The target was a DUF3447 domain-containing protein from Trichomonas vaginalis.

Target sequence: MSECLKYQIPDEECMKYAMISHNIDFVTFLMNEYNLEINISDCVFYNNLDAFLVYFDQTNDLNKCFVYSQIFNIPSFCKYFLSHDANINEKDNRGNTALHIAAQYNCSEVAEYLLLHCANINEKDNSLNTALHIAA

Starting minibinder: SNAAIISADIDALFGAGGGESEDEAALREELKEIAAKMSEESQRRIIALLELKLIVALHYFENNPGQFRDFKRRLQRVLRNVIYRRARQ

Modelled complex:
Amino acid sequence: MSECLKYQIPDEECMKYAMISHNIDFVTFLMNEYNLEINISDCVFYNNLDAFLVYFDQTNDLNKCFVYSQIFNIPSFCKYFLSHDANINEKDNRGNTALHIAAQYNCSEVAEYLLLHCANINEKDNSLNTALHIAA
Amino acid sequence: SNAAIISADIDALFGAGGGESEDEAALREELKEIAAKMSEESQRRIIALLELKLIVALHYFENNPGQFRDFKRRLQRVLRNVIYRRARQ
């Protein structure tokens, strides 16, 4: 019997499949046993709220979690993060603010909340687009 | 105390919408016992997570009441995984 099968270690692609399947038990198993990490951008891309909550618990990254939480379209998340001093104009690695994310994913309830609380509509992402440009 | 806050918040999450099963009740009490023995820092992190979970639960109850029991069960699983992971640390 080849020894190669016992060296097939789960990798980042395996975590991606766990995220796509929305199997939080498998996600946390990969984290616990193989030290694989949740990519918060994948939480957004695959609409995985369960993994997002685990990511926030692990990292306590208020600003990054605030920006990406907009995909879930829950204004109470905005209230939570802002009350804990998250920066309403925080940018992700692509220069996107929370308002850009809300516009990109058509999350109107959080977009309205952000605008009522003075998000800067003129902020430009790394492609020099405002959220209004993206919503168009 | 943090342990008391966590206990009340776990009761709220598990009791929302009614219909708690025997297995859910056993999990509820187990998670309370584990959380009560955590460090103050871990307890503060669990409180933050519980606040977000209660926000999610309320949101789904108000907007998707027909799917609420399934969402509640998913939130309970997330909480279990987080508490178990922190208990290993």
């Amino acid at each position: 019997m080849s020894e190669c099968l016992k060296y097939q270690i789960p990798d980042e692609e395996c975590m991606k499949y766990a995220m796509i399947s929305h199997n939080i038990d498998f996600v946390t198993f990969l984290m616990n046993e193989y030290n694989l990490e949740i990519n918060i951008s994948d939480c957004v891309f695959y609409n995985n709220l369960d993994a997002f909550l685990v990511y926030f618990d692990q990292t306590n990254d208020l600003n990054k979690c605030f920006v990406y939480s907009q995909i879930f379209n829950i204004p109470s998340f905005c209230k939570y993060f802002l009350s804990h001093d998250a920066n309403i104009n925080e940018k992700d690695n692509r220069g996107n603010t929370a308002l850009h994310i809300a516009a990109q994913y058509n999350c109107s309830e959080v977009a309205e909340y952000l605008l009522l609380h003075c998000a800067n509509i003129n902020e430009k992402d790394n492609s020099l687009n405002t959220a209004l440009h993206i919503a168009a | 105390s943090n342990a008391a806050i966590i206990s009340a918040d776990i009761d709220a999450l598990f009791g929302a919408g009614g219909g708690e099963s025997e297995d859910e009740a056993a999990l509820r009490e187990e998670l309370k016992e584990i959380a009560a023995k955590m460090s103050e820092e871990s307890q503060r992190r669990i409180i933050a997570l519980l606040e977000l979970k209660l926000i999610v639960a309320l949101h789904y109850f108000e907007n998707n009441p027909g799917q609420f029991r399934d969402f509640k069960r998913r939130l309970q699983r997330v909480l279990r995984n987080v508490i178990y992971r922190r208990a290993r640390q």

All structures and binding effects described here were computed, and none was measured.

## Variant 1

A25->Q/E29->A/L52->P/A57->L changed helices 2 and 3 of the binder. Of the old residues, only L52 had steady contacts, lying against the target's L53, F56, F77 and Y80. The combination was predicted to impair binding severely. The pose shifted, P52 reached only Y80, and binder R45 lost its hydrogen bonds. A helix-breaking proline was the likeliest cause, though it was not tested alone.

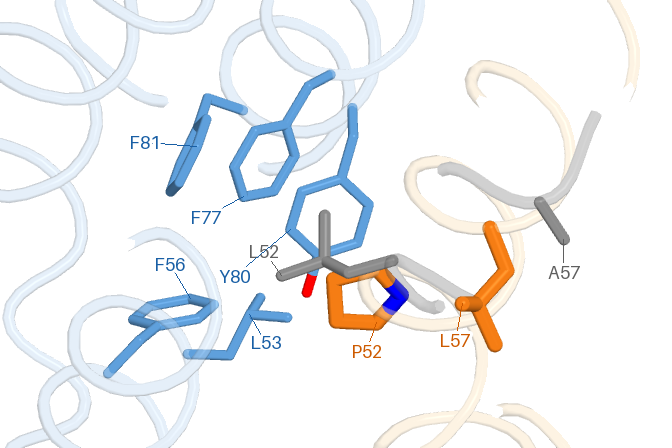
L52->P and A57->L by target L53, F56, F77, Y80 and F81, with old side chains gray, new ones orange and target residues blue. Here and below, any dashes link polar atoms that lie close in one sampled model; the description keeps to bonds found in a majority of the models.

## Variant 2

L52->R replaced only that leucine, on the same hydrophobic patch of the target. The calculation strongly disfavored it. No reliable pose emerged, probably because a charged group is costly to bury among leucine and aromatic rings.

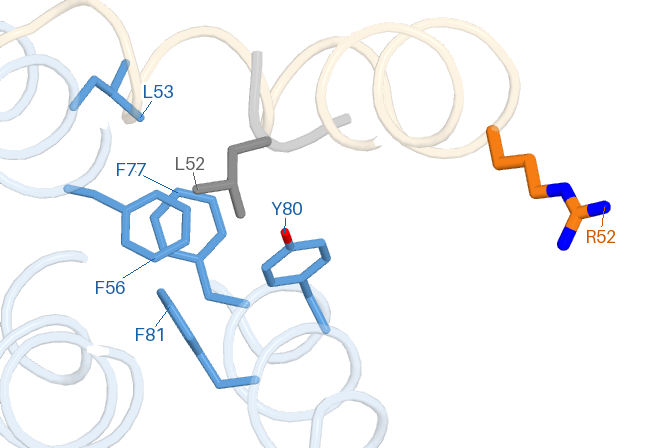
L52->R laid onto the earlier pose, with target L53, F56, F77 and Y80.

## Variant 3

V78->Y enlarged a helix 4 residue that rested on the target's I24, D50 and L53. Predicted binding was greatly impaired. Y78 touched I24 and V54 and hydrogen-bonded to the L53 backbone, but binder N81 and V82 lost packing. The ring may have been too bulky for its neighbors to stay seated.

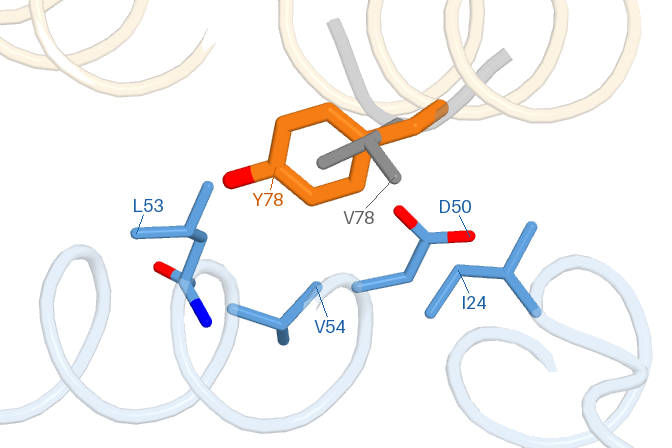
V78->Y beside target I24, D50, L53 and V54.

## Variant 4

E51->K reversed the charge of a helix 3 residue lying against the target's Y80. This swap was heavily disfavored by the calculation. K51 only grazed Y80; weaker packing or the positive charge might have contributed, but so small a contact change did not explain so large an effect.

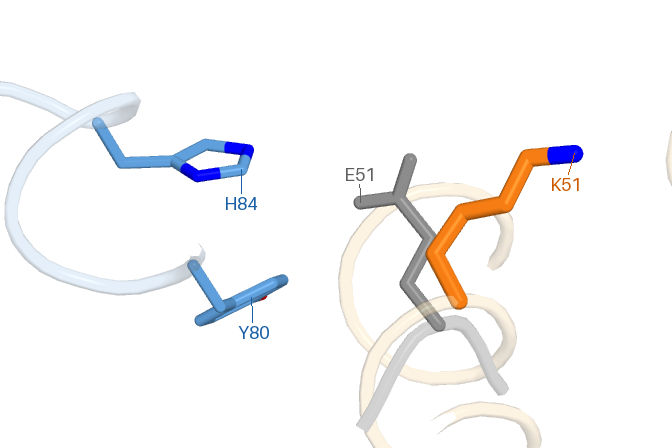
E51->K near target Y80 and H84.

## Variant 5

N81->V replaced a helix 4 asparagine that hydrogen-bonded to the target's D25 and T28 and also leaned on T28. Predicted binding was essentially unchanged, and the baseline was kept. V81 packed against both residues, suggesting that nonpolar contact could stand in for those hydrogen bonds.

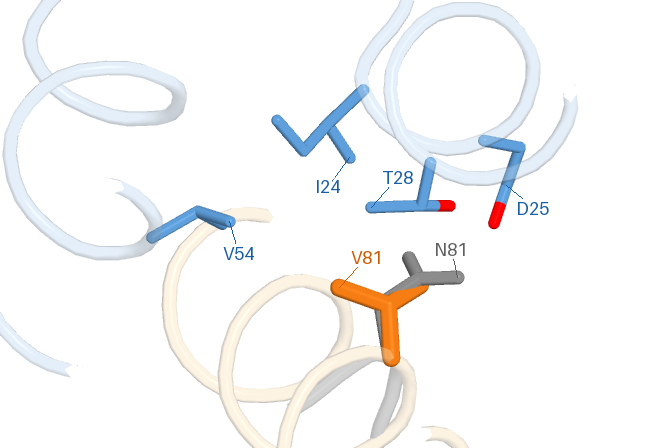
N81->V with target I24, D25, T28 and V54.

## Variant 6

R86->P altered the end of helix 4, where the arginine made a salt bridge with the target's D57 and a hydrogen bond to its backbone. The swap was predicted to impair binding sharply. The complex could not be modelled with confidence. Proline could make neither interaction and may also have distorted the helix.

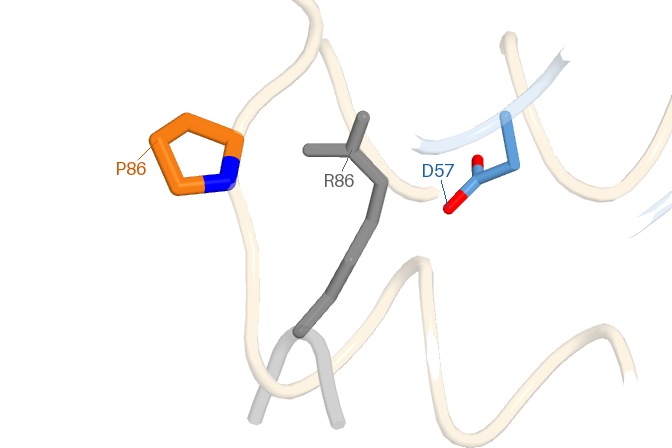
R86->P laid onto the earlier pose, with target D57.

## Variant 7

N81->P returned to the asparagine bonded to the target's D25 and T28. The calculation disfavored it by a wide margin. P81 still touched T28, but binder V78, V82 and R88 lost packing contacts. Since valine had been tolerated, a disturbed helix was a likelier cause than the missing side-chain hydrogen bonds.

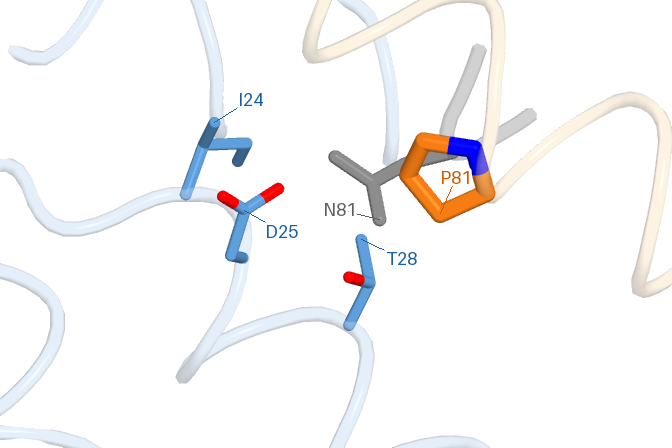
N81->P beside target I24, D25 and T28.

## Variant 8

E51->S shortened the binder residue resting on the target's Y80. It was predicted to impair binding, though less than lysine had. S51 still touched Y80, and binder F71 gained contact with target L49. The contacts gave no clear reason, but both results at position 51 fitted a preference for negative charge.

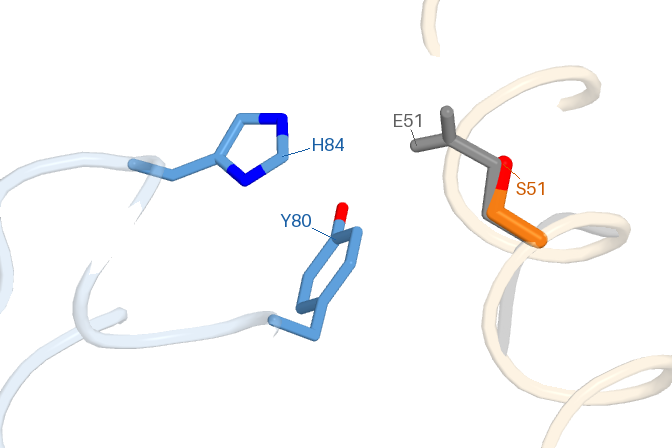
E51->S near target Y80 and H84.

## Variant 9

A48->E placed an acid in helix 3, where alanine had only brushed the target's Y80. The calculation favored this variant, and it became the baseline. E48 made a hydrogen bond to Y80 involving the backbone. Binder K53 gained a salt bridge with target D57, F71 met target L49, and binder L49 moved from target L53 to F56. Although R45 and I55 gave up some contact, the helix seemed to have settled into a better fit.

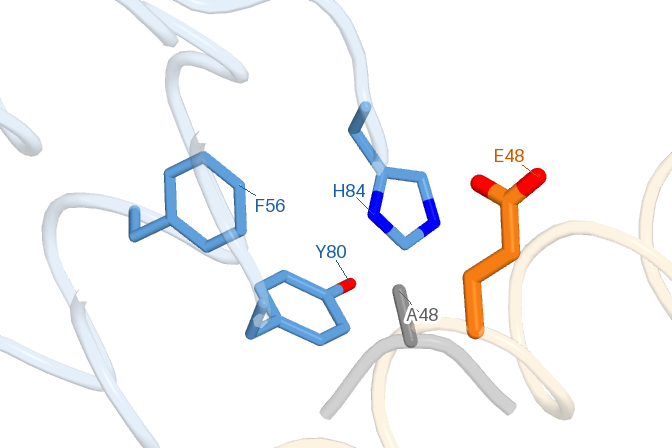
A48->E with target F56, Y80 and H84.

## Variant 10

L52->R was tried on the new baseline, where the leucine still covered the target's L53, F56, F77 and Y80. Once more, predicted binding was badly impaired. No dependable pose was found, so E48 apparently did nothing to make a charge acceptable on this patch.

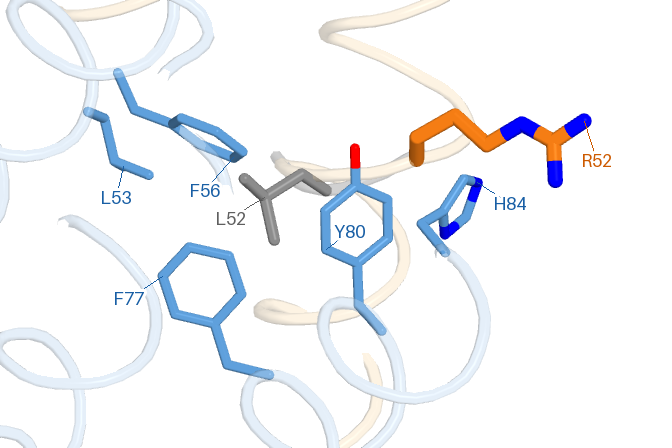
L52->R with target L53, F56, F77, Y80 and H84.

## Variant 11

K53->N/I55->F/V56->T/L75->V mainly changed helix 3. K53 had paired with the target's D57, I55 had touched S76 and Y80, V56 had touched L49 and F77, and L75 had skimmed L53. The set was strongly disfavored by the calculation. N53 traded the salt bridge for contact with target L53, F55 kept only Y80, and V75 had no steady partner. T56 left L49, touching I74 and F77 and hydrogen-bonding to S76. Lost charge pairing and altered packing could both have mattered, but no swap was isolated.

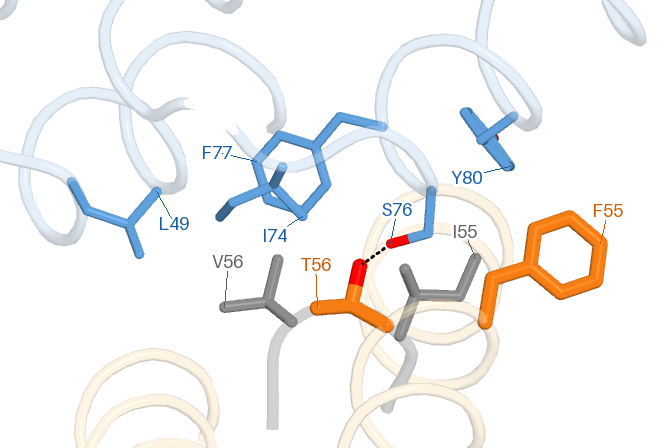
V56->T and I55->F with target L49, I74, S76, F77 and Y80.

## Variant 12

N81->R replaced an asparagine that, in this baseline, lay on the target's T28 and hydrogen-bonded to N32. A large impairment of binding was predicted. R81 found no steady partner, the pose moved, and binder R45 and E48 lost their bonds to target N60 and Y80, respectively. The long side chain apparently did not fit this arrangement.

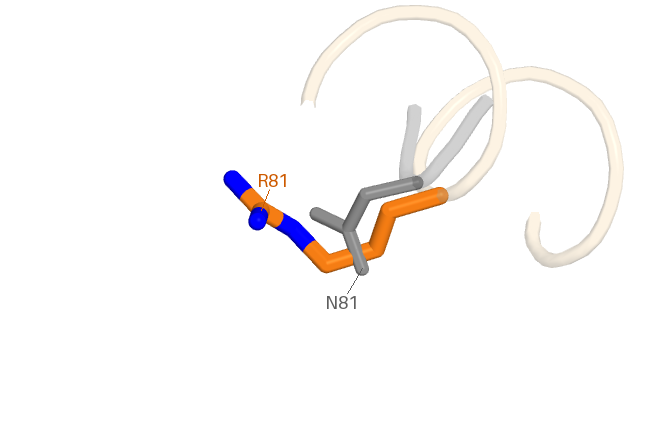
N81->R, with the old binder laid onto the new pose and no target residue near enough to draw.

## Variant 13

R80->Y changed a helix 4 arginine that formed a salt bridge with the target's D25. The calculation disfavored the swap. The tyrosine made no lasting contact, and binder N81 lost its bond to target N32. Removing a positive charge beside the aspartate was the probable cost.

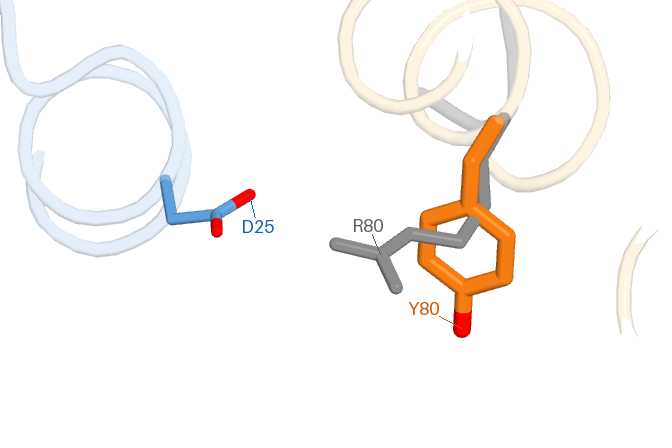
R80->Y near target D25.

## Variant 14

E51->R/L52->F/R74->Q/N81->Q altered both contacting helices. E51 had grazed the target's Y80, L52 had covered the hydrophobic patch, R74 had touched I24 and paired with D50, and N81 had met T28 and N32. Together, the swaps were predicted to impair binding greatly. No credible pose remained. The charge reversal echoed E51->K, but crowding at position 52 or the lost salt bridge could equally have been responsible.

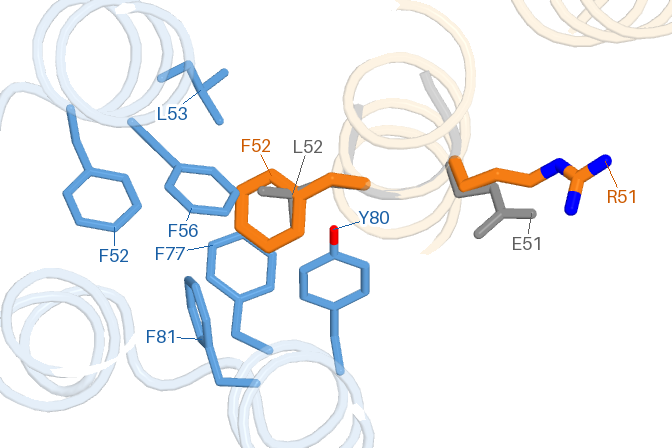
L52->F and E51->R with target L53, F56, F77, Y80 and F81.

## Variant 15

E33->A/L49->V/L58->E/N81->R spanned three binder helices. E33 and L58 had no steady target contacts, L49 lay against the target's F56 and D57, and N81 met T28 and N32. This combination was predicted to improve binding and was carried forward as the baseline.

R81 packed against T28 and hydrogen-bonded to both N32 and Q58. V49 kept only D57, while A33 and E58 made no steady contact. Binder R45 gained packing with target F56 and a bond to the D57 backbone, and L52 reached F81, although V78 lost D50 and L53. Because N81->R alone had been disfavored, the arginine evidently depended on its companions. The smaller V49 may have let the helices reseat, but no single swap could be credited.

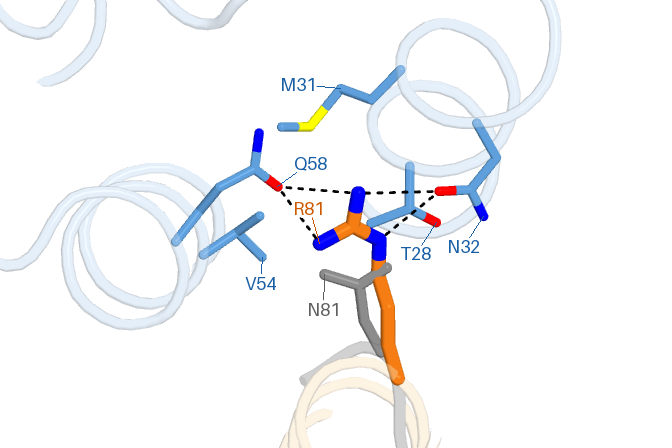
N81->R with target T28, M31, N32, V54 and Q58.

## Variant 16

L52->Q put a neutral amide where leucine now touched the target's L53, F56, F77, Y80 and F81. The calculation weighed heavily against it. No trustworthy pose resulted, suggesting that the patch rejected polar groups even without a charge.

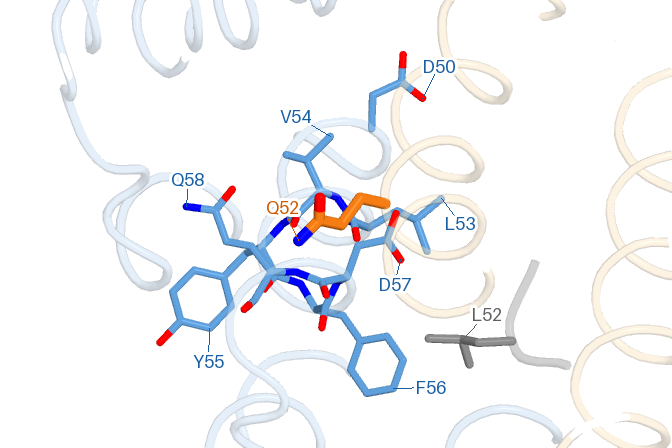
L52->Q laid onto the earlier pose, with target L53, F56, D57 and their neighbors.

## Variant 17

L52->V placed a smaller hydrophobic residue on the same patch. It was neither favored nor disfavored by the calculation, so the baseline stood. V52 retained target F56, F77 and Y80 but not L53 or F81, and binder E48 lost its hydrogen bond. Aliphatic contact with the rings seemed to matter more than leucine's full reach.

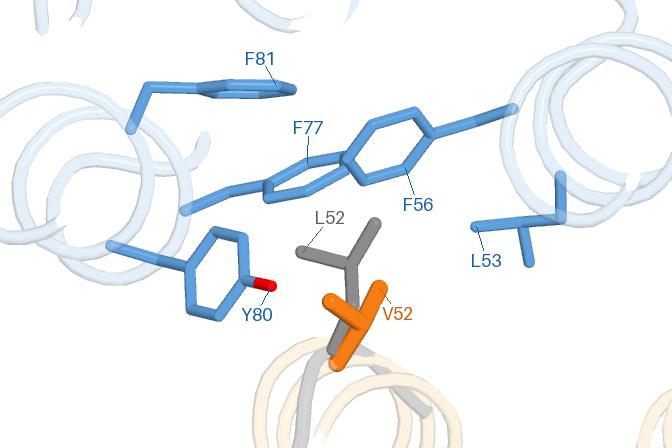
L52->V with target L53, F56, F77, Y80 and F81.

## Variant 18

V78->F enlarged a valine that by then touched only the target's V54. Binding was predicted to be much impaired. F78 added contacts with D50 and L53, but binder K53 switched from target D57 to D50, and E48 lost its bond to Y80. As with tyrosine, the ring probably displaced interactions worth more than those it made.

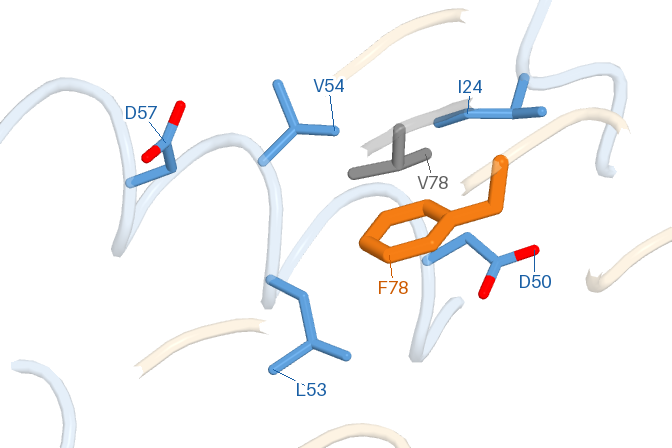
V78->F with target I24, D50, L53, V54 and D57.

## The resulting design

The best design was variant 15, carrying E33->A/A48->E/L49->V/L58->E/N81->R. It was predicted to bind far better than the start, with a confidently modelled interface.

Final sequence: SNAAIISADIDALFGAGGGESEDEAALREELKAIAAKMSEESQRRIIEVLELKLIVAEHYFENNPGQFRDFKRRLQRVLRRVIYRRARQ

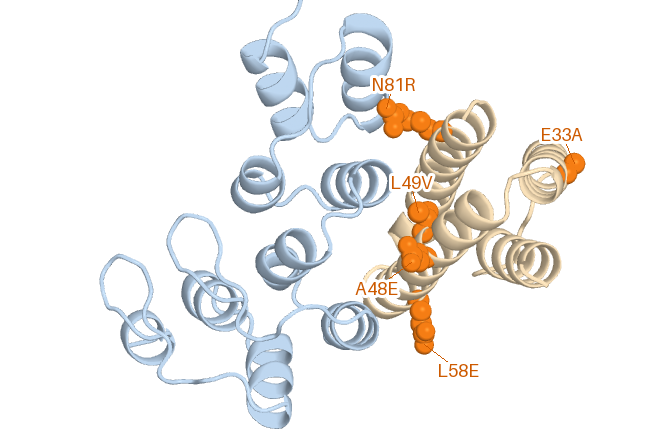
The final complex, with the target pale blue, the binder pale orange and side chains that differ from the start as orange spheres.

## What the predictions favored

The predictions favored an aliphatic face on binder helix 3, with leucine or valine at 52 against the target's F56, F77 and Y80, flanked by I55 and V56. Glutamate was preferred at binder positions 48 and 51, beside target Y80. On helix 4, position 78 did better with a compact valine than with either aromatic ring.

Around this core, the favored design set basic residues against target aspartates: K53 with D57, R74 with D50 and R77 with D25. Binder R45 hydrogen-bonded to target N60 and the backbone of F56 and D57. None of these was swapped alone. Arginine was also preferred to the replacements tried at binder positions 80 and 86, though neither featured in the final interface. Position 81 accepted asparagine or valine near target T28, while arginine, reaching N32 and Q58, was favored only with its accompanying swaps.

The calculations argued against proline in the contacting helices, polar or charged residues at 52, positive charge at 51 and rings at 78, even when those rings made new contacts.